Editing a 75-residue minibinder against a bacterial HicB family protein

Target, HicB family protein: MNTMEYKEYVAKIEYDPEIKLFCGTVINATPNTFYGASVDELEKELANTIEEYFKFCSEKGLKPKKPEVQSVRS
Starting binder: PSEEEKKKIAATEEVIELLKEIAKIAEENRGEPLKINRKVSNKLIRIQFILYFLLGVSPEIIKKIIHKILIIILN

Folding the sequences together gives this model.
Amino acid sequence: MNTMEYKEYVAKIEYDPEIKLFCGTVINATPNTFYGASVDELEKELANTIEEYFKFCSEKGLKPKKPEVQSVRS
Amino acid sequence: PSEEEKKKIAATEEVIELLKEIAKIAEENRGEPLKINRKVSNKLIRIQFILYFLLGVSPEIIKKIIHKILIIILN
Repeated sequence: MNTMEYKEYVAKIEYDPEIKLFCGTVINATPNTFYGASVDELEKELANTIEEYFKFCSEKGLKPKKPEVQSVRS
Repeated sequence: PSEEEKKKIAATEEVIELLKEIAKIAEENRGEPLKINRKVSNKLIRIQFILYFLLGVSPEIIKKIIHKILIIILN
């Protein structure tokens, strides 16, 4: 409920009362944000965010950052 | 100007152009509640990537910028 996943990219979901939308923030790669009014919209926006990320990297000659595997030691 | 400065200038110009496009969409919908559609969403996403990867803006500042843009276009 507090997270969503797309192609191993994980986003944390929070509600923003000023704009009355849910805000997703990617936490295991580039810290992108996206917004939606429902879970369905958020899932679509997460997918769109990651796909636009791939397109942006291709256009600019950047290598997409892989989703981090959580490995906590310190 | 150096190559790095030319790239930053071009990145800044693209952000400004994207902001102008979002403002035009918001103005075209004046008098109606503006919903975030795919065109606006894609532009906001691209602004974030340009700010982060090309201009080196911190994620915290980027989030504040996007939040302010959304307040402006949704009100």

The labels of better and worse binding used here rest on scores computed from predicted structures, so the poses and the outcomes alike are modelled, and nothing was measured.

The first mutant carried Arg38→Leu, Leu54→Tyr and Lys63→Arg. In the starting design, binder Arg38 on helix 2 formed a salt bridge with target Glu45 and lay against Asn48, Leu54 on the same helix packed on Phe56, and Lys63 on helix 3 rested on Thr33. The modelled interface neither improved nor deteriorated, so the starting design remained the working design. Leu38 gave up the salt bridge and only skimmed Glu41 and Glu45, while Tyr54 covered Phe56 and reached Lys60, and Arg63 stayed on Thr33. The wider reach of Tyr54 may have offset the lost charge pair, though the edits were not separated.

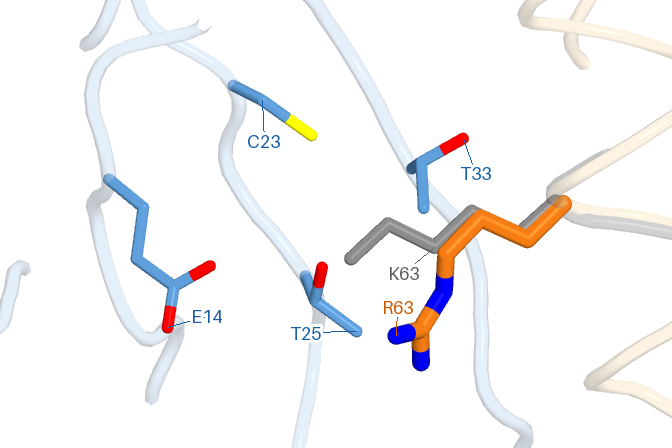
Close-up of Lys63→Arg, with the old side chain in gray, the new one in orange and target residues Glu14, Cys23, Thr25 and Thr33 in blue. The close-ups each come from a single predicted structure, whose polar contacts are dashed; a bond that most other predictions lack is treated as absent in the text.

The next mutant combined Ile36→Phe, Leu70→Ala and Leu74→Phe. Binder Ile36 sat loosely near target Leu21 and Tyr35, Leu70 on helix 3 packed on Ile19 and Tyr35, and Leu74 was only close to Ile19 and Leu21. The mutant ranked level with the working design, which was kept. Phe36 now packed on Tyr35 and Glu45, and Phe74 on Leu21, but Ala70 held only Tyr35, and contacts made by binder Gln48, Lys63 and His67 thinned out. Larger aromatic rings probably gained surface that the small alanine gave away.

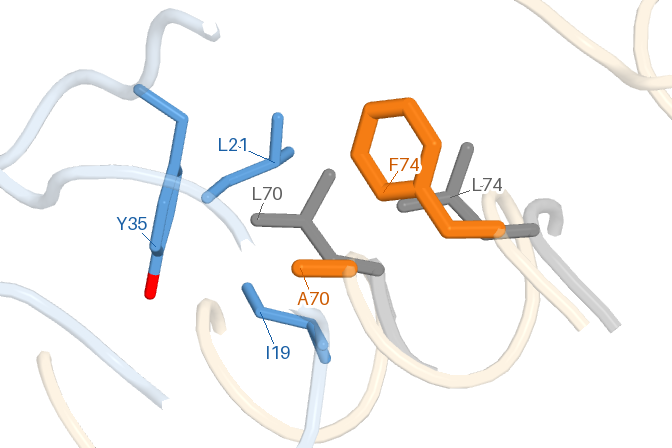
Close-up of Leu70→Ala and Leu74→Phe beside target residues Ile19, Leu21 and Tyr35.

Asn37→Leu was tried alone. Binder Asn37, on helix 2, had no lasting contact with the target. This mutant is predicted to bind more tightly, a plain gain, and Leu37 was carried into the working design. The new side chain packed on Leu21 and Tyr35, both on the target's strands. A likely reason is that a greasy side chain suits this mostly nonpolar patch better than a polar one that had found no partner.

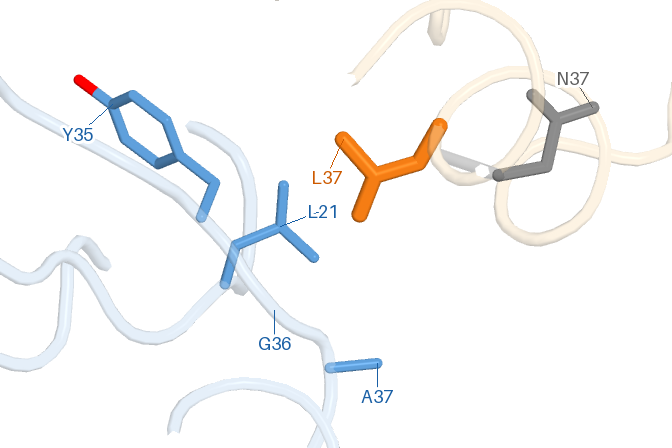
Close-up of Asn37→Leu, the old binder laid onto the new pose, with target residues Leu21, Tyr35, Gly36 and Ala37.

Gln48→Glu changed a residue in the middle of helix 2. Binder Gln48 packed on target Asn32 and hydrogen-bonded to Thr33, both to its side chain and to its backbone. The edit is expected to hurt: the mutant ranked worse and was dropped. Glu48 kept those hydrogen bonds and even packed on Thr33, so its own contacts do not explain the loss. Elsewhere, binder Leu37 came away from Leu21, Ile45 from Asn48 and Leu70 from Ile19. A negative charge may simply be unwelcome facing a target surface rich in acids.

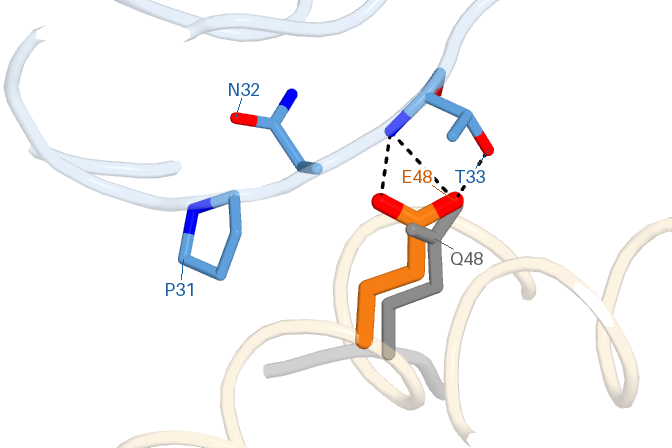
Close-up of Gln48→Glu with target residues Pro31, Asn32 and Thr33.

Another mutant brought together Ser41→Asp, Lys63→Phe and His67→Gln. Binder Ser41 hydrogen-bonded to target Glu45, Lys63 lay on Thr33, and His67 on helix 3 hydrogen-bonded to Asp16 and Glu18 while packing on Glu18. The modelled interface deteriorated, and the working design stood. Asp41 now pressed against Glu45 with a charge of the same sign, Phe63 still covered Thr33, and Gln67 kept Asp16 but let go of Glu18. Repulsion between Asp41 and Glu45 is a plausible contributor, but the edits came as a set.

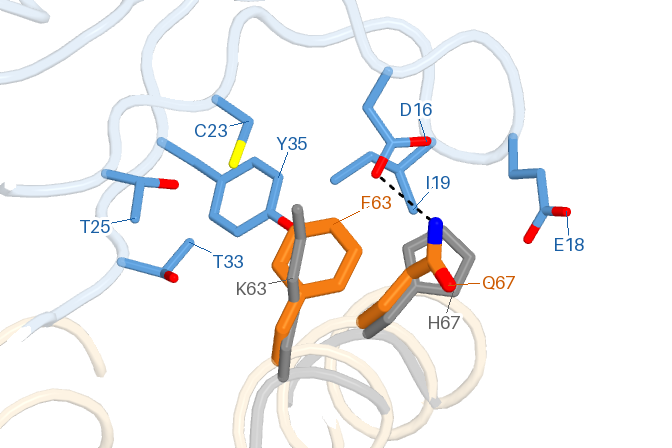
Close-up of His67→Gln and Lys63→Phe near target residues Asp16, Glu18, Ile19, Cys23, Thr25, Thr33 and Tyr35.

Ile45→Met came next, on its own. Binder Ile45 packed on Asn48, Thr49 and Glu52, all along one target helix. The prediction hardly moved, and isoleucine was retained. Met45 packed on the same three residues, which fits the flat result: one nonpolar side chain had replaced another of similar size.

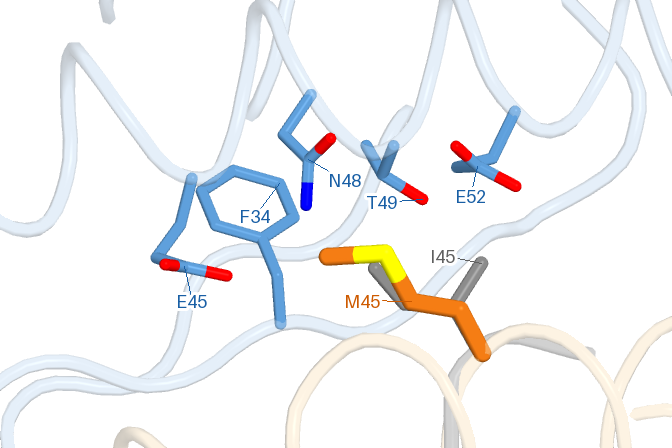
Close-up of Ile45→Met with target residues Phe34, Glu45, Asn48, Thr49 and Glu52.

The same position was then given a polar side chain, Ile45→Gln, in place of the isoleucine that packed on Asn48, Thr49 and Glu52. Again the mutant ranked about even with the working design, which did not change. Gln45 hydrogen-bonded to target Asn32 and Thr49 and to the backbone of Thr33, and it still packed on Thr49. The new hydrogen bonds probably paid for the lost packing, as might be expected where the target offers polar groups.

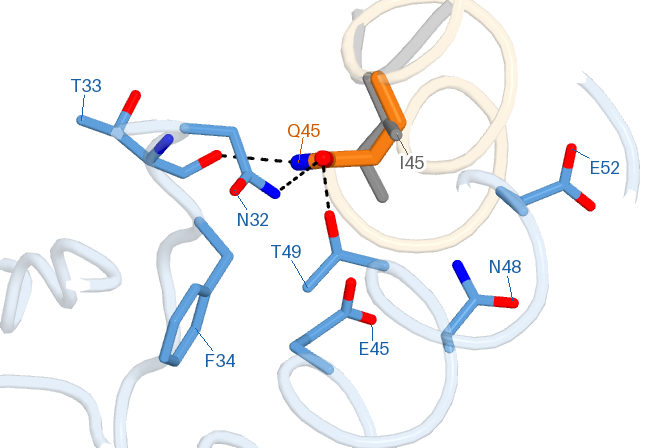
Close-up of Ile45→Gln with target residues Asn32, Thr33, Phe34, Glu45, Asn48, Thr49 and Glu52.

Gln48→Tyr, Leu70→Tyr and Ile71→Arg were made together. Binder Gln48 held Thr33 by hydrogen bonds and packed on Asn32, Leu70 packed on Ile19 and Tyr35, and Ile71 lay loosely by Glu18 and Ile19. The mutant is predicted to bind more weakly and was set aside. Tyr48 turned to Pro31, hydrogen-bonding to its backbone, and kept Asn32 but not Thr33. Tyr70 held the same residues as before, and Arg71 packed on Ile19. The lost hydrogen bonds to Thr33 may account for part of the drop, although no edit was tested alone.

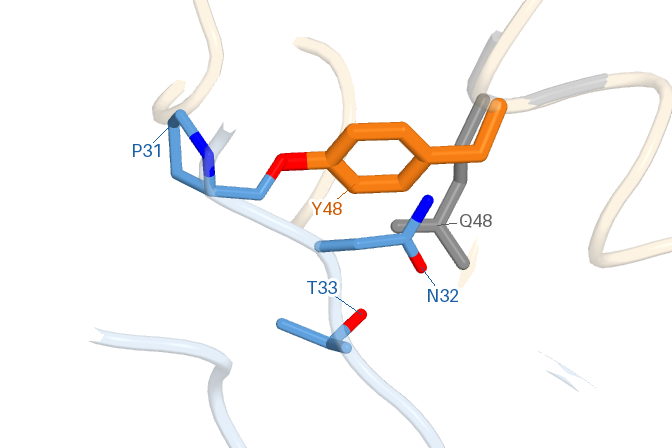
Close-up of Gln48→Tyr with target residues Pro31, Asn32 and Thr33.

Asn42→Leu was a single edit on helix 2. Binder Asn42 hydrogen-bonded to target Asn48 and Glu52 and packed on Glu52. No real change was predicted, and asparagine stayed. Leu42 packed on Asn48 and lost the rest. Nonpolar packing seems to have roughly balanced the missing hydrogen bonds.

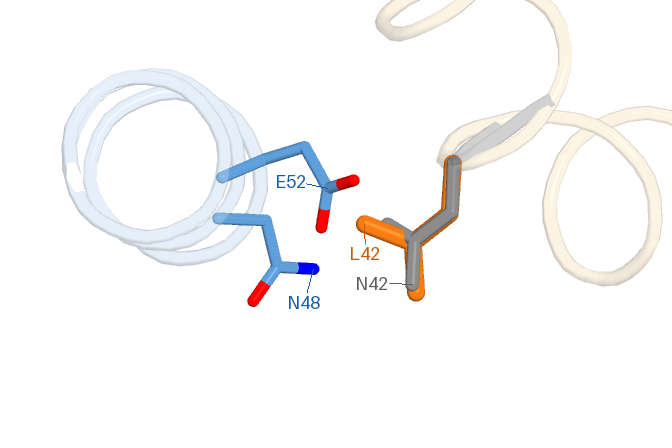
Close-up of Asn42→Leu with target residues Asn48 and Glu52.

Leu34→Ala, Phe49→Tyr and Phe53→Leu formed the next mutant. Binder Leu34 packed on target Ala37. Phe49 sat among Asn32, Glu52, Tyr53 and Phe56, and Phe53 covered Thr30, Tyr53, Phe56 and Leu62. This one ranked on a par with the working design and was not adopted. Ala34 lost its contact and Leu53 kept only Phe56, whereas Tyr49 held all its old neighbors, added Thr30 and hydrogen-bonded to the backbone of Thr49. Binder Tyr52 also settled on Pro31. The gains around Tyr49 could have covered the losses made by the smaller side chains.

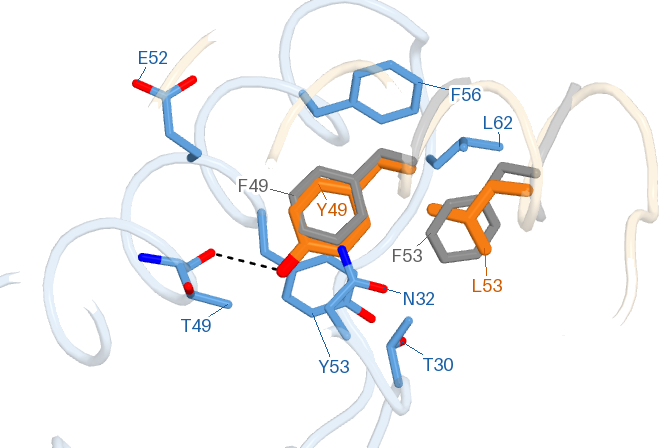
Close-up of Phe49→Tyr and Phe53→Leu with target residues Thr30, Asn32, Thr49, Glu52, Tyr53, Phe56 and Leu62.

Gln48→Met returned to the residue that packed on Asn32 and hydrogen-bonded to Thr33. Alone, this edit brought a predicted loss, and glutamine was kept. Met48 packed on Thr33 but made no hydrogen bond and left Asn32. Methionine cannot replace the polar contacts of glutamine, which is the likely reason.

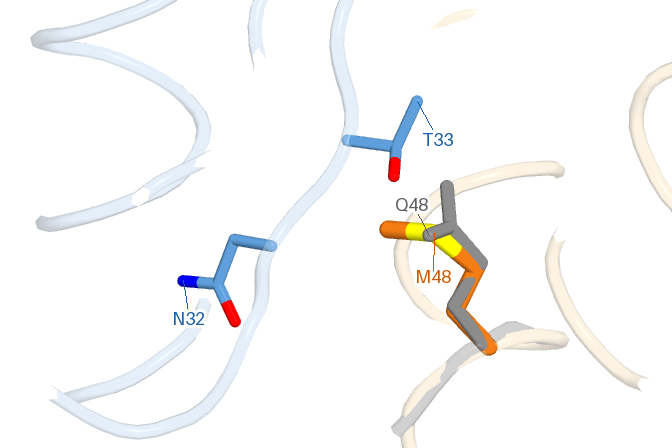
Close-up of Gln48→Met with target residues Asn32 and Thr33.

The following mutant joined Asn42→Tyr, Leu54→Tyr and His67→Asn. Binder Asn42 was hydrogen-bonded to Asn48 and Glu52, Leu54 packed on Phe56 and Lys60, and His67 engaged Asp16 and Glu18. It ranked worse than the working design, which was left as it was. Tyr42 kept only packing on Glu52, and Tyr54 touched what leucine had touched. Asn67 hydrogen-bonded to Tyr35 instead of the two acids, while binder Ile66 also packed on Tyr35. Losing polar contacts at both 42 and 67 may have hurt, but their shares cannot be told apart.

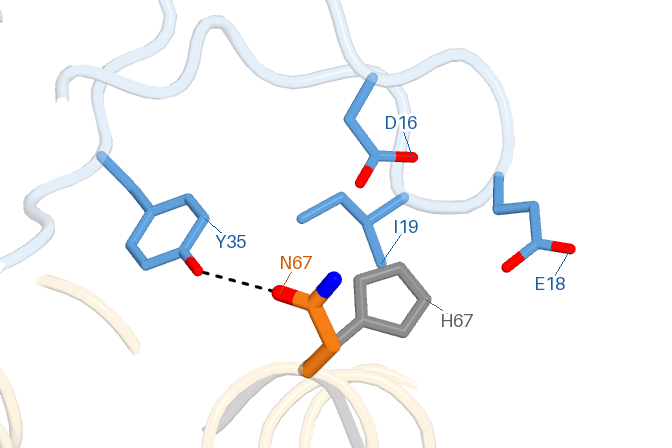
Close-up of His67→Asn with target residues Asp16, Glu18, Ile19 and Tyr35.

Phe49→His tested a smaller, more polar ring where binder Phe49 packed on Asn32, Glu52, Tyr53 and Phe56. The outcome was essentially unchanged, and phenylalanine remained. His49 stayed packed on Glu52, Tyr53 and Phe56 and hydrogen-bonded to Asn32. Nearby, Tyr52 picked up Pro31 and Ile71 picked up Glu18, while His67 lost its hydrogen bond to Glu18. Histidine is still aromatic, which may be why it was tolerated between target rings.

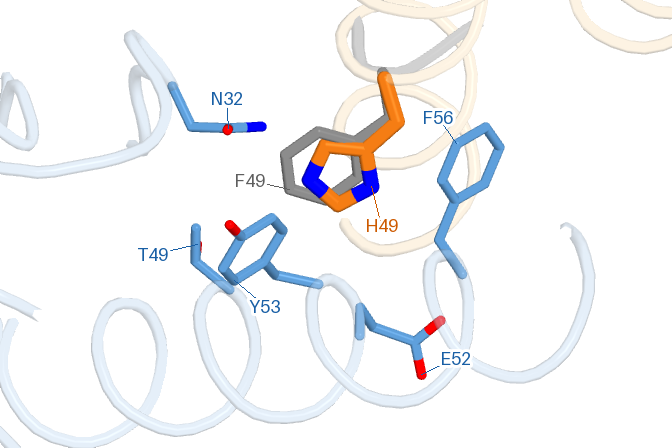
Close-up of Phe49→His with target residues Asn32, Thr49, Glu52, Tyr53 and Phe56.

Ser41→Tyr, Ile45→Thr and Gln48→Ser altered three residues along helix 2. Binder Ser41 hydrogen-bonded to Glu45, Ile45 packed on Asn48, Thr49 and Glu52, and Gln48 held Asn32 and Thr33. A large predicted loss followed, and the mutant was discarded. Tyr41 packed on Glu45, but Thr45 was left with only loose contact and Ser48 with nothing lasting. Side chains too short to reach the target probably opened a gap here, though the edits were never split up.

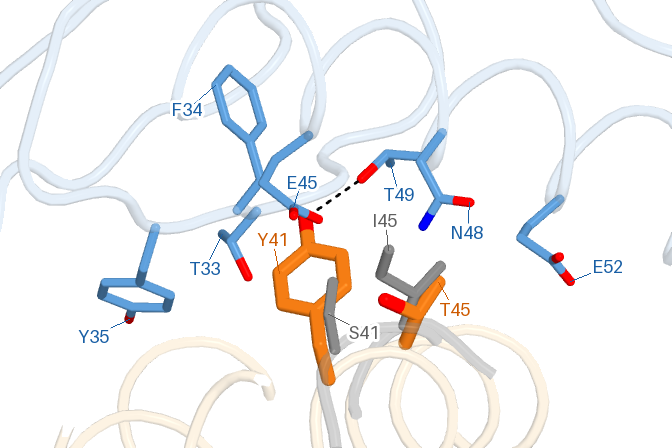
Close-up of Ser41→Tyr and Ile45→Thr with target residues Thr33, Phe34, Tyr35, Glu45, Asn48, Thr49 and Glu52.

Ser41→Leu, Ile45→Asn and His67→Lys were introduced as a set, replacing the hydrogen bond from Ser41 to Glu45, the packing of Ile45 on Asn48, Thr49 and Glu52, and the contacts of His67 with Asp16 and Glu18. The modelled interface improved plainly, and all three edits entered the working design. Leu41 packed on Glu45, and Asn45 hydrogen-bonded to Glu45 and Thr49. Lys67 formed salt bridges with Asp16 and Glu18 and also packed on Ile19. Binder Arg38 now paired with Glu41 as well, while Phe49 left Asn32 and Leu70 left Ile19. A positive charge facing two acids is an attractive explanation, but the gain belongs to the set.

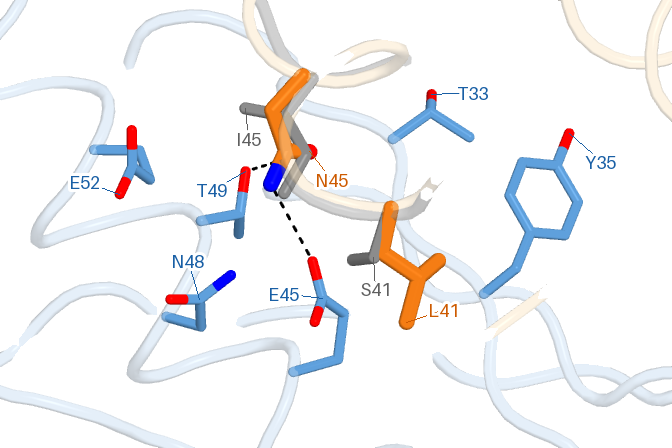
Close-up of Ile45→Asn and Ser41→Leu with target residues Thr33, Tyr35, Glu45, Asn48, Thr49 and Glu52.

Lys7→Glu moved to helix 1, where binder Lys7 had no lasting contact with the target. The mutant ranked worse, and lysine was kept. Glu7 made no lasting contact either, so the contacts do not explain the result. Swapping a positive charge for a negative one opposite an acidic target might matter even at a distance.

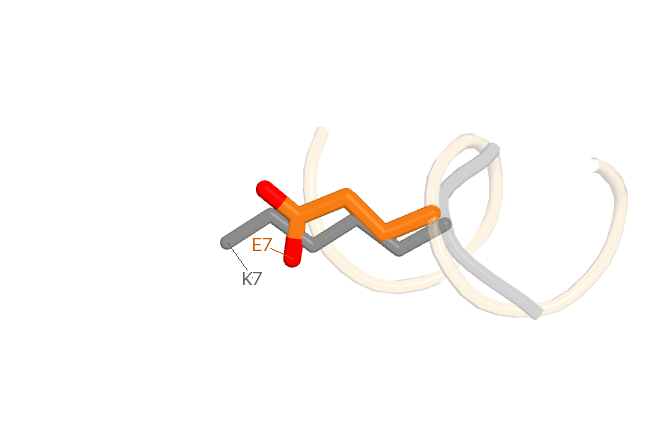
Close-up of Lys7→Glu, with no target residue close enough to be drawn.

Glu4→Asp, Gln48→Asn and Leu54→Met were combined. Binder Glu4 touched nothing on the target. Gln48 packed on Asn32 and, in this working design, hydrogen-bonded to the backbone of Thr33, and Leu54 packed on Phe56. Weaker binding is predicted for this mutant, and it went no further. Asp4 remained out of contact, Asn48 only grazed Asn32 and Thr33, and Met54 lay loosely near Phe56. Asparagine is shorter than glutamine, which may explain its poorer hold, but Met54 could share the blame.

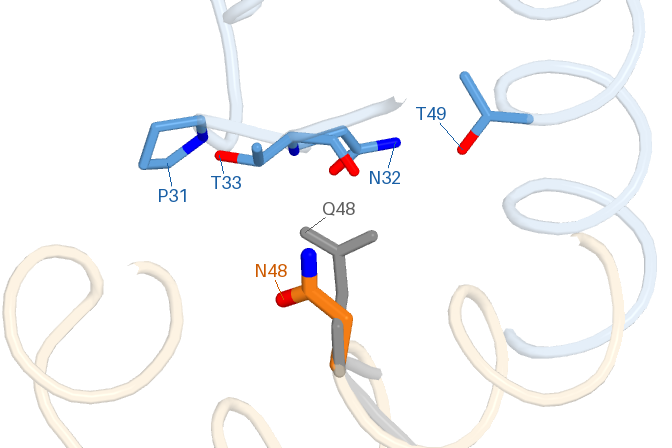
Close-up of Gln48→Asn with target residues Pro31, Asn32, Thr33 and Thr49.

Phe49→Leu was made alone, at a residue then packed on target Glu52, Tyr53 and Phe56. The predicted loss was large, and phenylalanine stayed. Leu49 kept Tyr53 and Phe56 but not Glu52. Around it, Arg38 lost Glu41, and Asn45 exchanged its hydrogen bonds to Glu45 and Thr49 for one to Asn32, while Tyr52 gained Pro31 and Lys63 gained Thr33. Leucine lacks the flat aromatic ring that suits Tyr53 and Phe56, a probable cause of at least part of the damage.

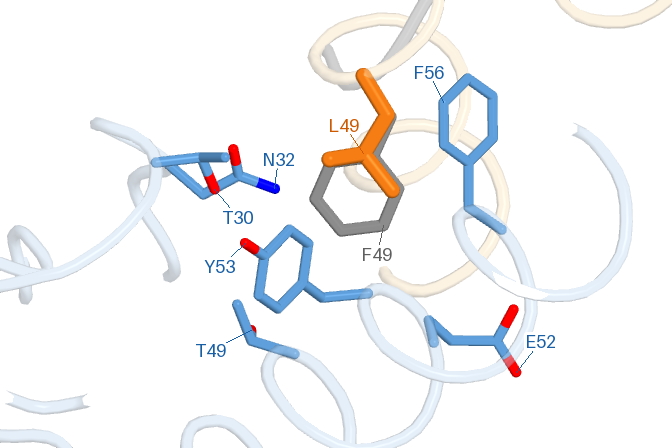
Close-up of Phe49→Leu with target residues Thr30, Asn32, Thr49, Glu52, Tyr53 and Phe56.

Phe49→Tyr, Leu54→Met and Lys63→Thr made up another mutant. Binder Phe49 packed on Glu52, Tyr53 and Phe56, Leu54 on Phe56, and Lys63 hovered near several strand residues, including Glu14 and Thr33. The mutant ranked far worse and was rejected. Tyr49 kept its packing, added Asn32, and hydrogen-bonded to Asn32 and to Thr49, including its backbone. Binder Glu14 also formed a salt bridge with target Lys60. Against this, Met54 and Thr63 had only loose contact, and Gln48 left Asn32. These contacts do not account for so large a drop.

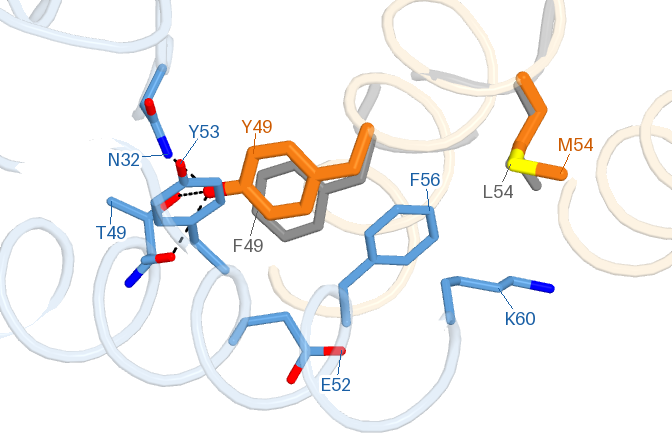
Close-up of Phe49→Tyr and Leu54→Met with target residues Asn32, Thr49, Glu52, Tyr53, Phe56 and Lys60.

The best design overall was therefore the one carrying Asn37→Leu, Ser41→Leu, Ile45→Asn and His67→Lys. It ranked far better than the starting design, and its predicted interface is a confident one.

Final binder: PSEEEKKKIAATEEVIELLKEIAKIAEENRGEPLKILRKVLNKLNRIQFILYFLLGVSPEIIKKIIKKILIIILN

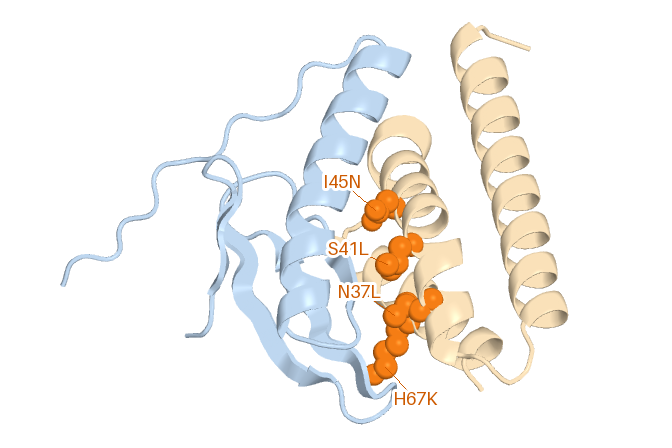
The whole final complex, target in pale blue and binder in pale orange, with the side chains that differ from the start as orange spheres.

The predictions favor a binder that lays helix 2 along the target helix from Glu41 to Lys60 and sets helix 3 against the neighboring strands and loops. Position 37 wants a nonpolar side chain; leucine there is the clearest single gain. Position 48 wants glutamine, long enough to reach Asn32 and Thr33 and able to hydrogen-bond: glutamate and methionine each ranked worse alone, and tyrosine, serine and asparagine did so in company. Position 49 favors an aromatic ring over Tyr53 and Phe56. Phenylalanine is the safe choice, histidine was tolerated, tyrosine gave mixed results within sets, and leucine was costly.

Position 45 is more forgiving, accepting isoleucine, methionine or glutamine, with asparagine part of the best set. Leucine at 41 and lysine at 67, facing Glu45 and the Asp16 and Glu18 pair, came in that same set, so their separate worth is unproven. Since the target's surface here is rich in acids, the predictions advise against adding negative charge to the binder, as at 48 and 7, and against short side chains where helix 2 must reach across.